Side-chain swaps in a nanobody against a bacterial nuclease

The target is a putative pre-16S rRNA nuclease from bacteria.

Target sequence: MKPRILCIDPGTKRTGFALSDELGITAQGLATFEDGAGEKLIEHIARLVEEYGVSTIVIGKPMSMSGGDIEGTERSRLLADKLRARCGVEAVLRDERMSSLEVERVMKQEGRIKRAGDIDKLAAVLMLQSYLEEIGG

Starting nanobody, numbered sequentially along its chain: QVQLVESGGGLVQAGDSLRLSCAASGRTSSTFLMGWFRQAPGKERERVASIYVNVDYIDYADSVKGRFTISRDNAKRTLYLQMNTLKPEDTAVYYCAALVSVRRRYWGQGTQVTVSS

Structure prediction before any mutation:
Amino acid sequence: MKPRILCIDPGTKRTGFALSDELGITAQGLATFEDGAGEKLIEHIARLVEEYGVSTIVIGKPMSMSGGDIEGTERSRLLADKLRARCGVEAVLRDERMSSLEVERVMKQEGRIKRAGDIDKLAAVLMLQSYLEEIGG
Amino acid sequence: QVQLVESGGGLVQAGDSLRLSCAASGRTSSTFLMGWFRQAPGKERERVASIYVNVDYIDYADSVKGRFTISRDNAKRTLYLQMNTLKPEDTAVYYCAALVSVRRRYWGQGTQVTVSS
Repeated sequence: MKPRILCIDPGTKRTGFALSDELGITAQGLATFEDGAGEKLIEHIARLVEEYGVSTIVIGKPMSMSGGDIEGTERSRLLADKLRARCGVEAVLRDERMSSLEVERVMKQEGRIKRAGDIDKLAAVLMLQSYLEEIGG
Repeated sequence: QVQLVESGGGLVQAGDSLRLSCAASGRTSSTFLMGWFRQAPGKERERVASIYVNVDYIDYADSVKGRFTISRDNAKRTLYLQMNTLKPEDTAVYYCAALVSVRRRYWGQGTQVTVSS
């Protein structure tokens, strides 16, 4: 079985999650963390890492459409550093601009998800699925 | 390539129930969303129900909410539509659809549902 990959779509209030299957082929959404950020989030992620045997965390990195840093970019970098230190996992930052566009396109065409936590979960799923396809699944 | 084959349509009376099935085959591992659409004669195809597969989120059109239930059996790679309390206005050809890799949509050939009063 392949090591599991956990994808994180961090926000200030909510964090979306997706987890790779045991074959490393498909992404499945996990429950959204709705208690903000900070140490509670780090502790929650550490529990997921231990529970699922996660070796790699993929973290969404918000960027302007021109490719420059924005306020959330630094938060993602700091989260990666904290998770490397806390959990001993590999952490990879991934530009989320294309996943964000895909979320909006899909919801316009296929039916709008109304609960914000489920939208966050969808974003994490799309980002992880893209990552898995890139590394050969 | 994904192939979708619907079954379970037929002629029923108002108030009856039907269950539609959609068997999926081919390269289905990247299926992101599955859904049911319907098209009555002379009308545009409309969405009936959708399931976002990897997030377990289900959406229904207002006209069927509370009467229809979408579900799937991953082991059989089959999507279902349980249609209860059928009305004559539910008469249509029902199509199964799958959205693969968020960009490619596949359709089945459709199954006729006719509800007489």

Nothing here is measured, as every structure and every effect on binding is a computed prediction.

The first candidate's swaps, S29->A and S50->G, are predicted to make no real difference to binding. CDR1 position 29 only grazes target T26 either way. In CDR2, glycine gives up a hydrogen bond to the backbone of target E110, suggesting that this bond is dispensable. The starting nanobody remains the template, the best design so far.

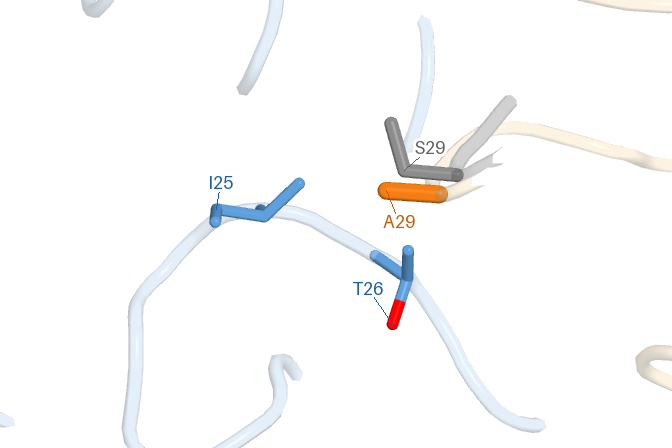
S29->A beside target I25 and T26, with the old side chain gray, the new one orange and target residues blue. These views use one predicted model apiece and draw its polar contacts as dashes; the discussion ignores those that don't recur across predictions.

The variant with L33->F, Y52->K and S101->F is expected to bind far worse. In the template, L33 of CDR1 rests against target E110, while Y52 of CDR2 touches target V106, I113 and L122 and hydrogen-bonds to the G111 backbone. The variant cannot be placed reliably. Lysine's charge may suit that greasy patch poorly, but the three swaps cannot be separated.

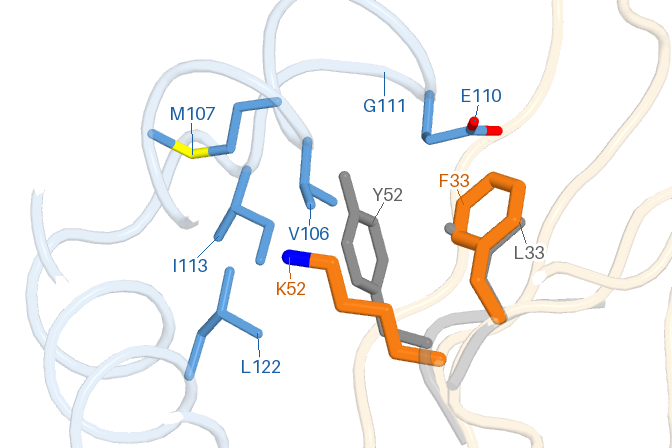
Y52->K and L33->F overlaid on the template's pose, near target V106, E110, I113 and L122.

If the binder takes on L33->D, its engagement will likely be severely impaired. No dependable binding mode emerges. Aspartate would put a negative charge where leucine meets the acidic target E110, so repulsion and lost packing are both plausible causes.

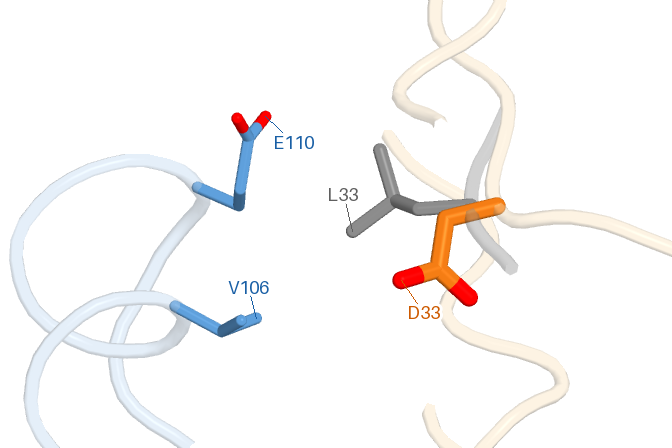
L33->D overlaid on the template's pose, near target V106 and E110.

The candidate with N54->Q, Y57->F and R104->E is predicted to associate far less readily than the template. In CDR2, N54 hydrogen-bonds to a target strand at A27 and G29, and Y57 to the backbone of target K114, whereas R104 of CDR3 has no stable partner. A longer amide or a missing hydroxyl could upset those bonds, though the new arrangement is too uncertain to tell.

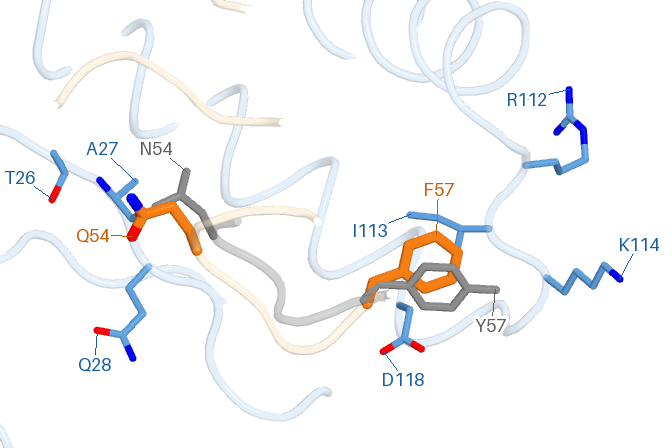
Y57->F and N54->Q overlaid on the template's pose, near target A27, Q28, K114 and D118.

Where S30->R and L99->H are made, predicted affinity climbs. S30 in CDR1 has no lasting contact, but the longer, positive arginine forms a salt bridge with target E133. In CDR3, histidine keeps leucine's packing against target E110 and adds a hydrogen bond. Each gives an acidic helix residue a polar partner, so either may contribute. This candidate becomes the template.

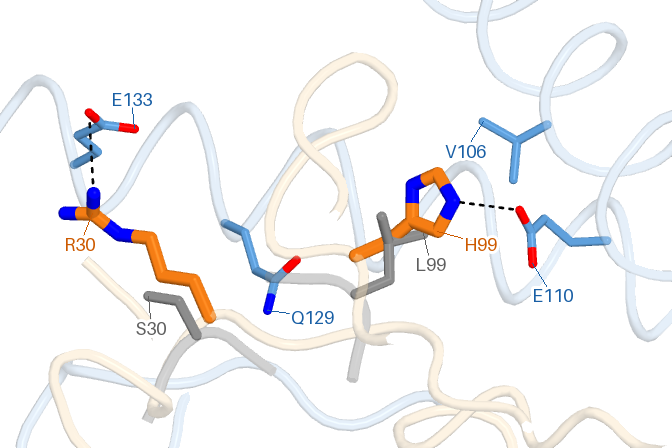
L99->H and S30->R with target V106, E110, Q129 and E133.

Y52->F is predicted to impair binding greatly. The swap removes only a hydroxyl, yet the nanobody no longer settles convincingly on the target. In this template Y52 hydrogen-bonds to the backbone of target G111, and that bond may be needed to hold CDR2 in position.

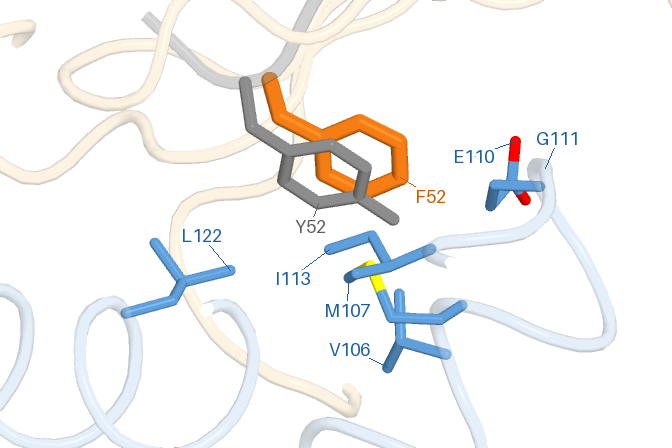
Y52->F with target M107, G111, I113 and L122.

The L33->Q variant is expected to bind far worse, and its placement is uncertain. Glutamine is neutral, so repulsion from target E110 cannot explain both this result and the aspartate one. More likely, position 33 needs a hydrophobic surface to lay against the glutamate's carbon chain.

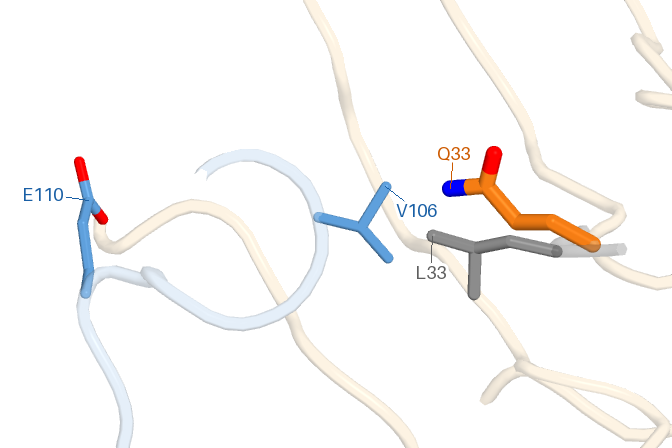
L33->Q with target V106 and E110.

With L33->F, N54->L and V55->N, engagement is expected to be much weaker. No trustworthy complex results. Leucine lacks the amide that N54 offers to the target strand, and asparagine puts a polar group where V55 of CDR2 leans on target K121 and L122. Either could hurt, and the part played by F33 is unresolved.

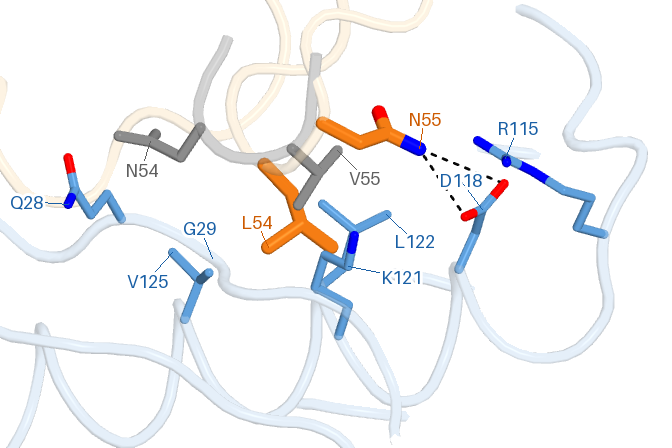
N54->L and V55->N with target Q28, G29, K121, L122 and V125.

The V55->T candidate is modelled as associating far less readily, with no clear docking position. Threonine has nearly valine's shape but trades a methyl for a hydroxyl. This suggests that target L122 and the carbon stem of K121 need a nonpolar neighbour, and that matching size is insufficient.

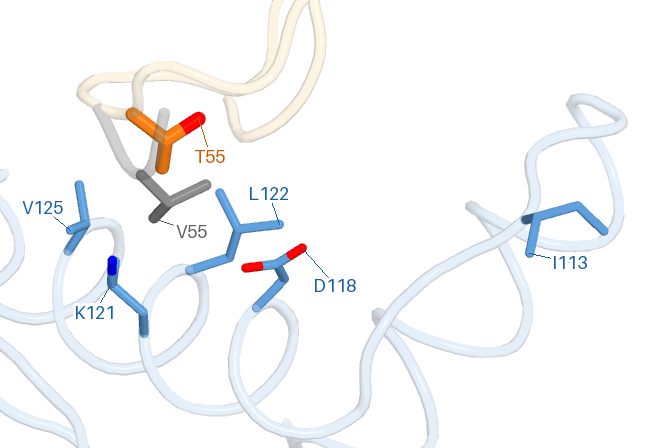
V55->T with target D118, K121, L122 and V125.

When L33->F, V53->P and V55->I are made together, computed affinity rises. F33 still lies against target E110 and I55 against target K121 and L122, each offering more hydrophobic surface. P53 only brushes target Q28, though it may stiffen CDR2. Meanwhile, the binder's Y52 loses its hydrogen bond to target G111. No single swap can be credited, but F33, present in two rejected candidates, is evidently acceptable in this company. All three enter the template.

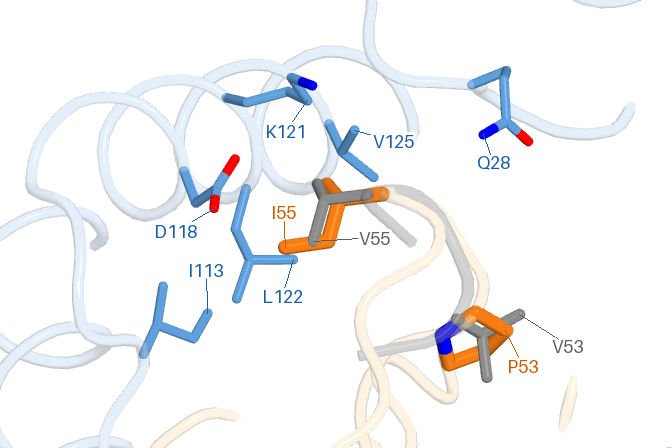
V55->I and V53->P with target Q28, D118, K121 and L122.

T31->S, F32->Y and Y57->G together sharply weaken predicted binding. In CDR1, position 31 stays out of contact, and Y32 touches target V106, L122 and L126 just as F32 does. Glycine, however, forfeits Y57's hydrogen bonds to the target backbone at R112 and K114 and nearly all its packing against I113 and D118. That loss is the likeliest cause, although a hydroxyl at position 32 could also be costly among hydrophobic neighbours.

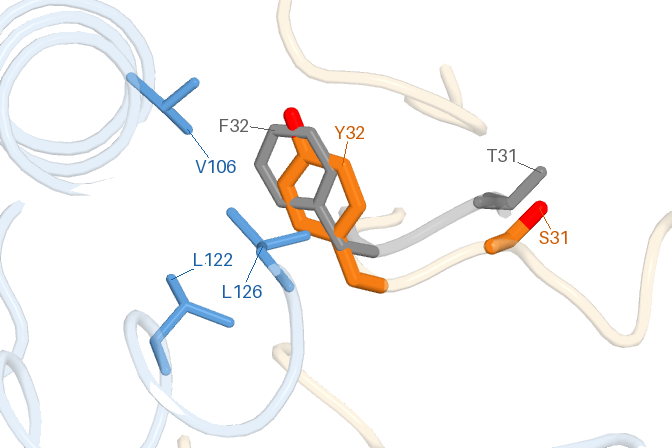
F32->Y and T31->S with target V106, L122 and L126.

The variant carrying F32->I and Y57->Q is predicted to bind worse. I32 keeps target L122 and L126 but no longer reaches V106. Q57 lies against target K114 without tyrosine's hydrogen bonds to the backbone. Both aromatic rings seem to provide useful reach, though their shares in the loss are unknown.

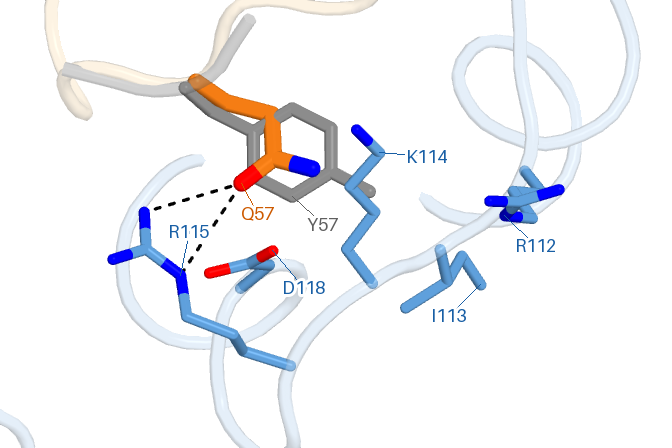
Y57->Q with target R112, I113, K114 and D118.

If the binder takes on Y52->K alone, engagement will likely fall steeply. The template's tyrosine nestles among target M107, I113 and L122, whereas the lysine variant finds no reliable fit. Burying a charge among these nonpolar side chains is presumably too expensive.

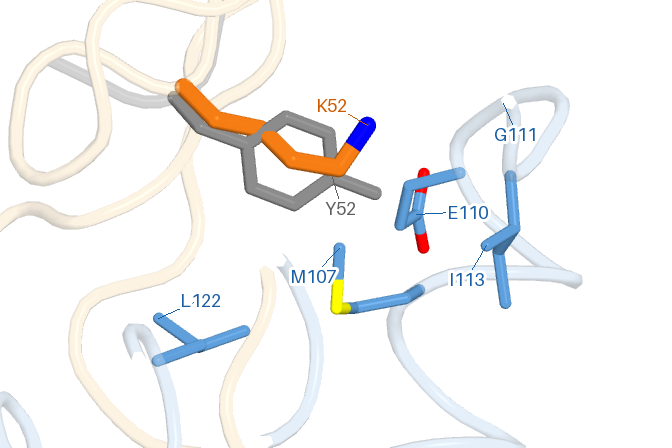
Y52->K with target M107, E110, I113 and L122.

Made on the current template, Y52->F gives a candidate predicted to associate more readily. F52 keeps target M107 and L122 while letting go of I113. Nearby, the binder's Y57 gains contact with target M107, its D59 forms a salt bridge with target R112, and its Y60 backbone hydrogen-bonds to that same arginine. Why does the outcome reverse? Earlier, the swap removed a hydrogen bond to target G111, but this template already lacks it. Shedding the hydroxyl may now cost little and let the neighbouring residues settle closer. F52 joins the template.

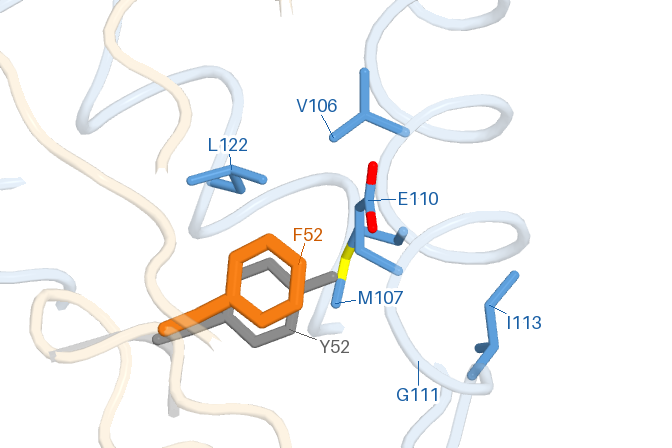
Y52->F with target V106, M107, G111, I113 and L122.

Where F33->S is made, predicted affinity drops a long way. The phenyl ring lies against target E110, which the small serine hardly reaches. As with aspartate and glutamine, a polar side chain seems unable to replace hydrophobic bulk here. The binder's K65 and R103 also come near target R112 and R105, respectively, which may add repulsion.

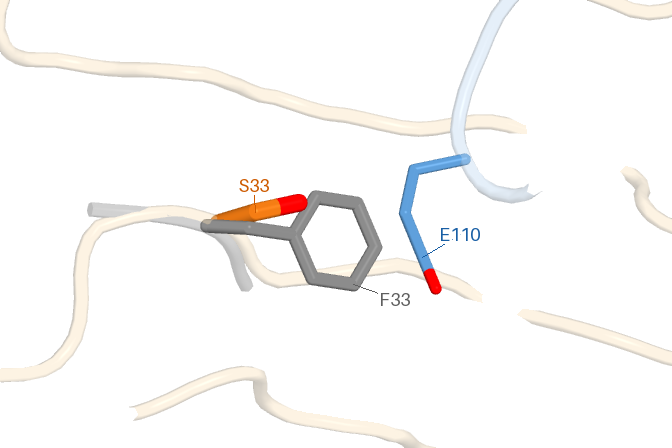
F33->S with target E110.

S50->Y, I58->W and V102->N are expected to impair binding. Y50 exchanges serine's hydrogen bond to the target E110 backbone for one at R112, and W58 in CDR2 loses a backbone bond to target K114. In CDR3, N102 gains a backbone bond to target E102 but gives up valine's packing against M98, E102 and V106. The binder's F32 also leaves target L122, and its F52 and Y57 leave target M107. The new contacts apparently fail to repay these losses, and the template stands.

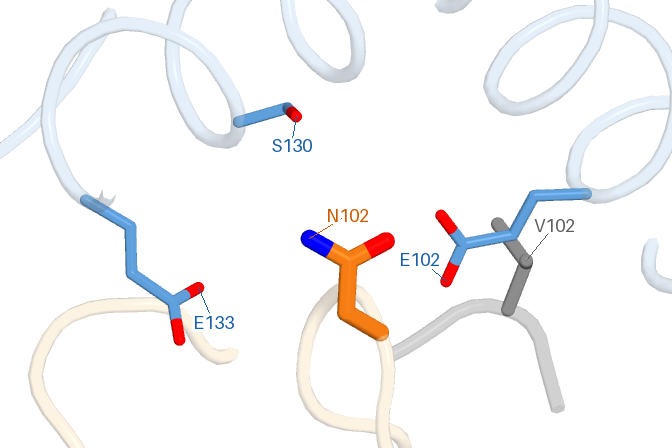
V102->N with the old binder overlaid on the new pose, near target E102, S130 and E133.

The best design carries S30->R, L33->F, Y52->F, V53->P, V55->I and L99->H, and is predicted to bind far better than the starting nanobody.

Final sequence: QVQLVESGGGLVQAGDSLRLSCAASGRTSRTFFMGWFRQAPGKERERVASIFPNIDYIDYADSVKGRFTISRDNAKRTLYLQMNTLKPEDTAVYYCAAHVSVRRRYWGQGTQVTVSS

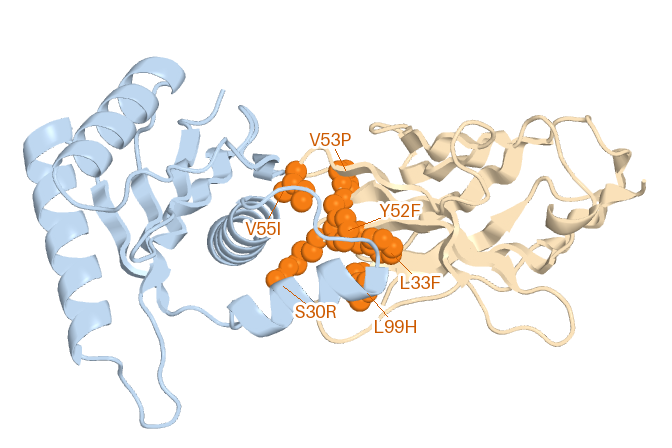
The final complex, with the target pale blue, the binder pale orange and side chains that differ from the start as orange spheres.

Against this target, the predictions favor hydrophobic cover for the helical surface around V106, M107, L122 and L126, supplied by the binder's F32, F52, I55 and V102. Target E110 is best served by a large nonpolar residue at binder position 33, alongside the polar partners H99 and R105. Around this core, the favored binder uses N54 to hydrogen-bond to the target strand at A27 to G29, Y57 through Y60 to hold the target loop at R112 and K114, and a positive R30 to pair with target E133.

The predictions disfavor polar side chains at binder positions 33 and 55, lysine at 52 and, less certainly, replacing N54 or Y57. They prefer phenylalanine at 52 only on the template where tyrosine's hydrogen bond is already gone, so a rejected swap can deserve another try once its neighbours change.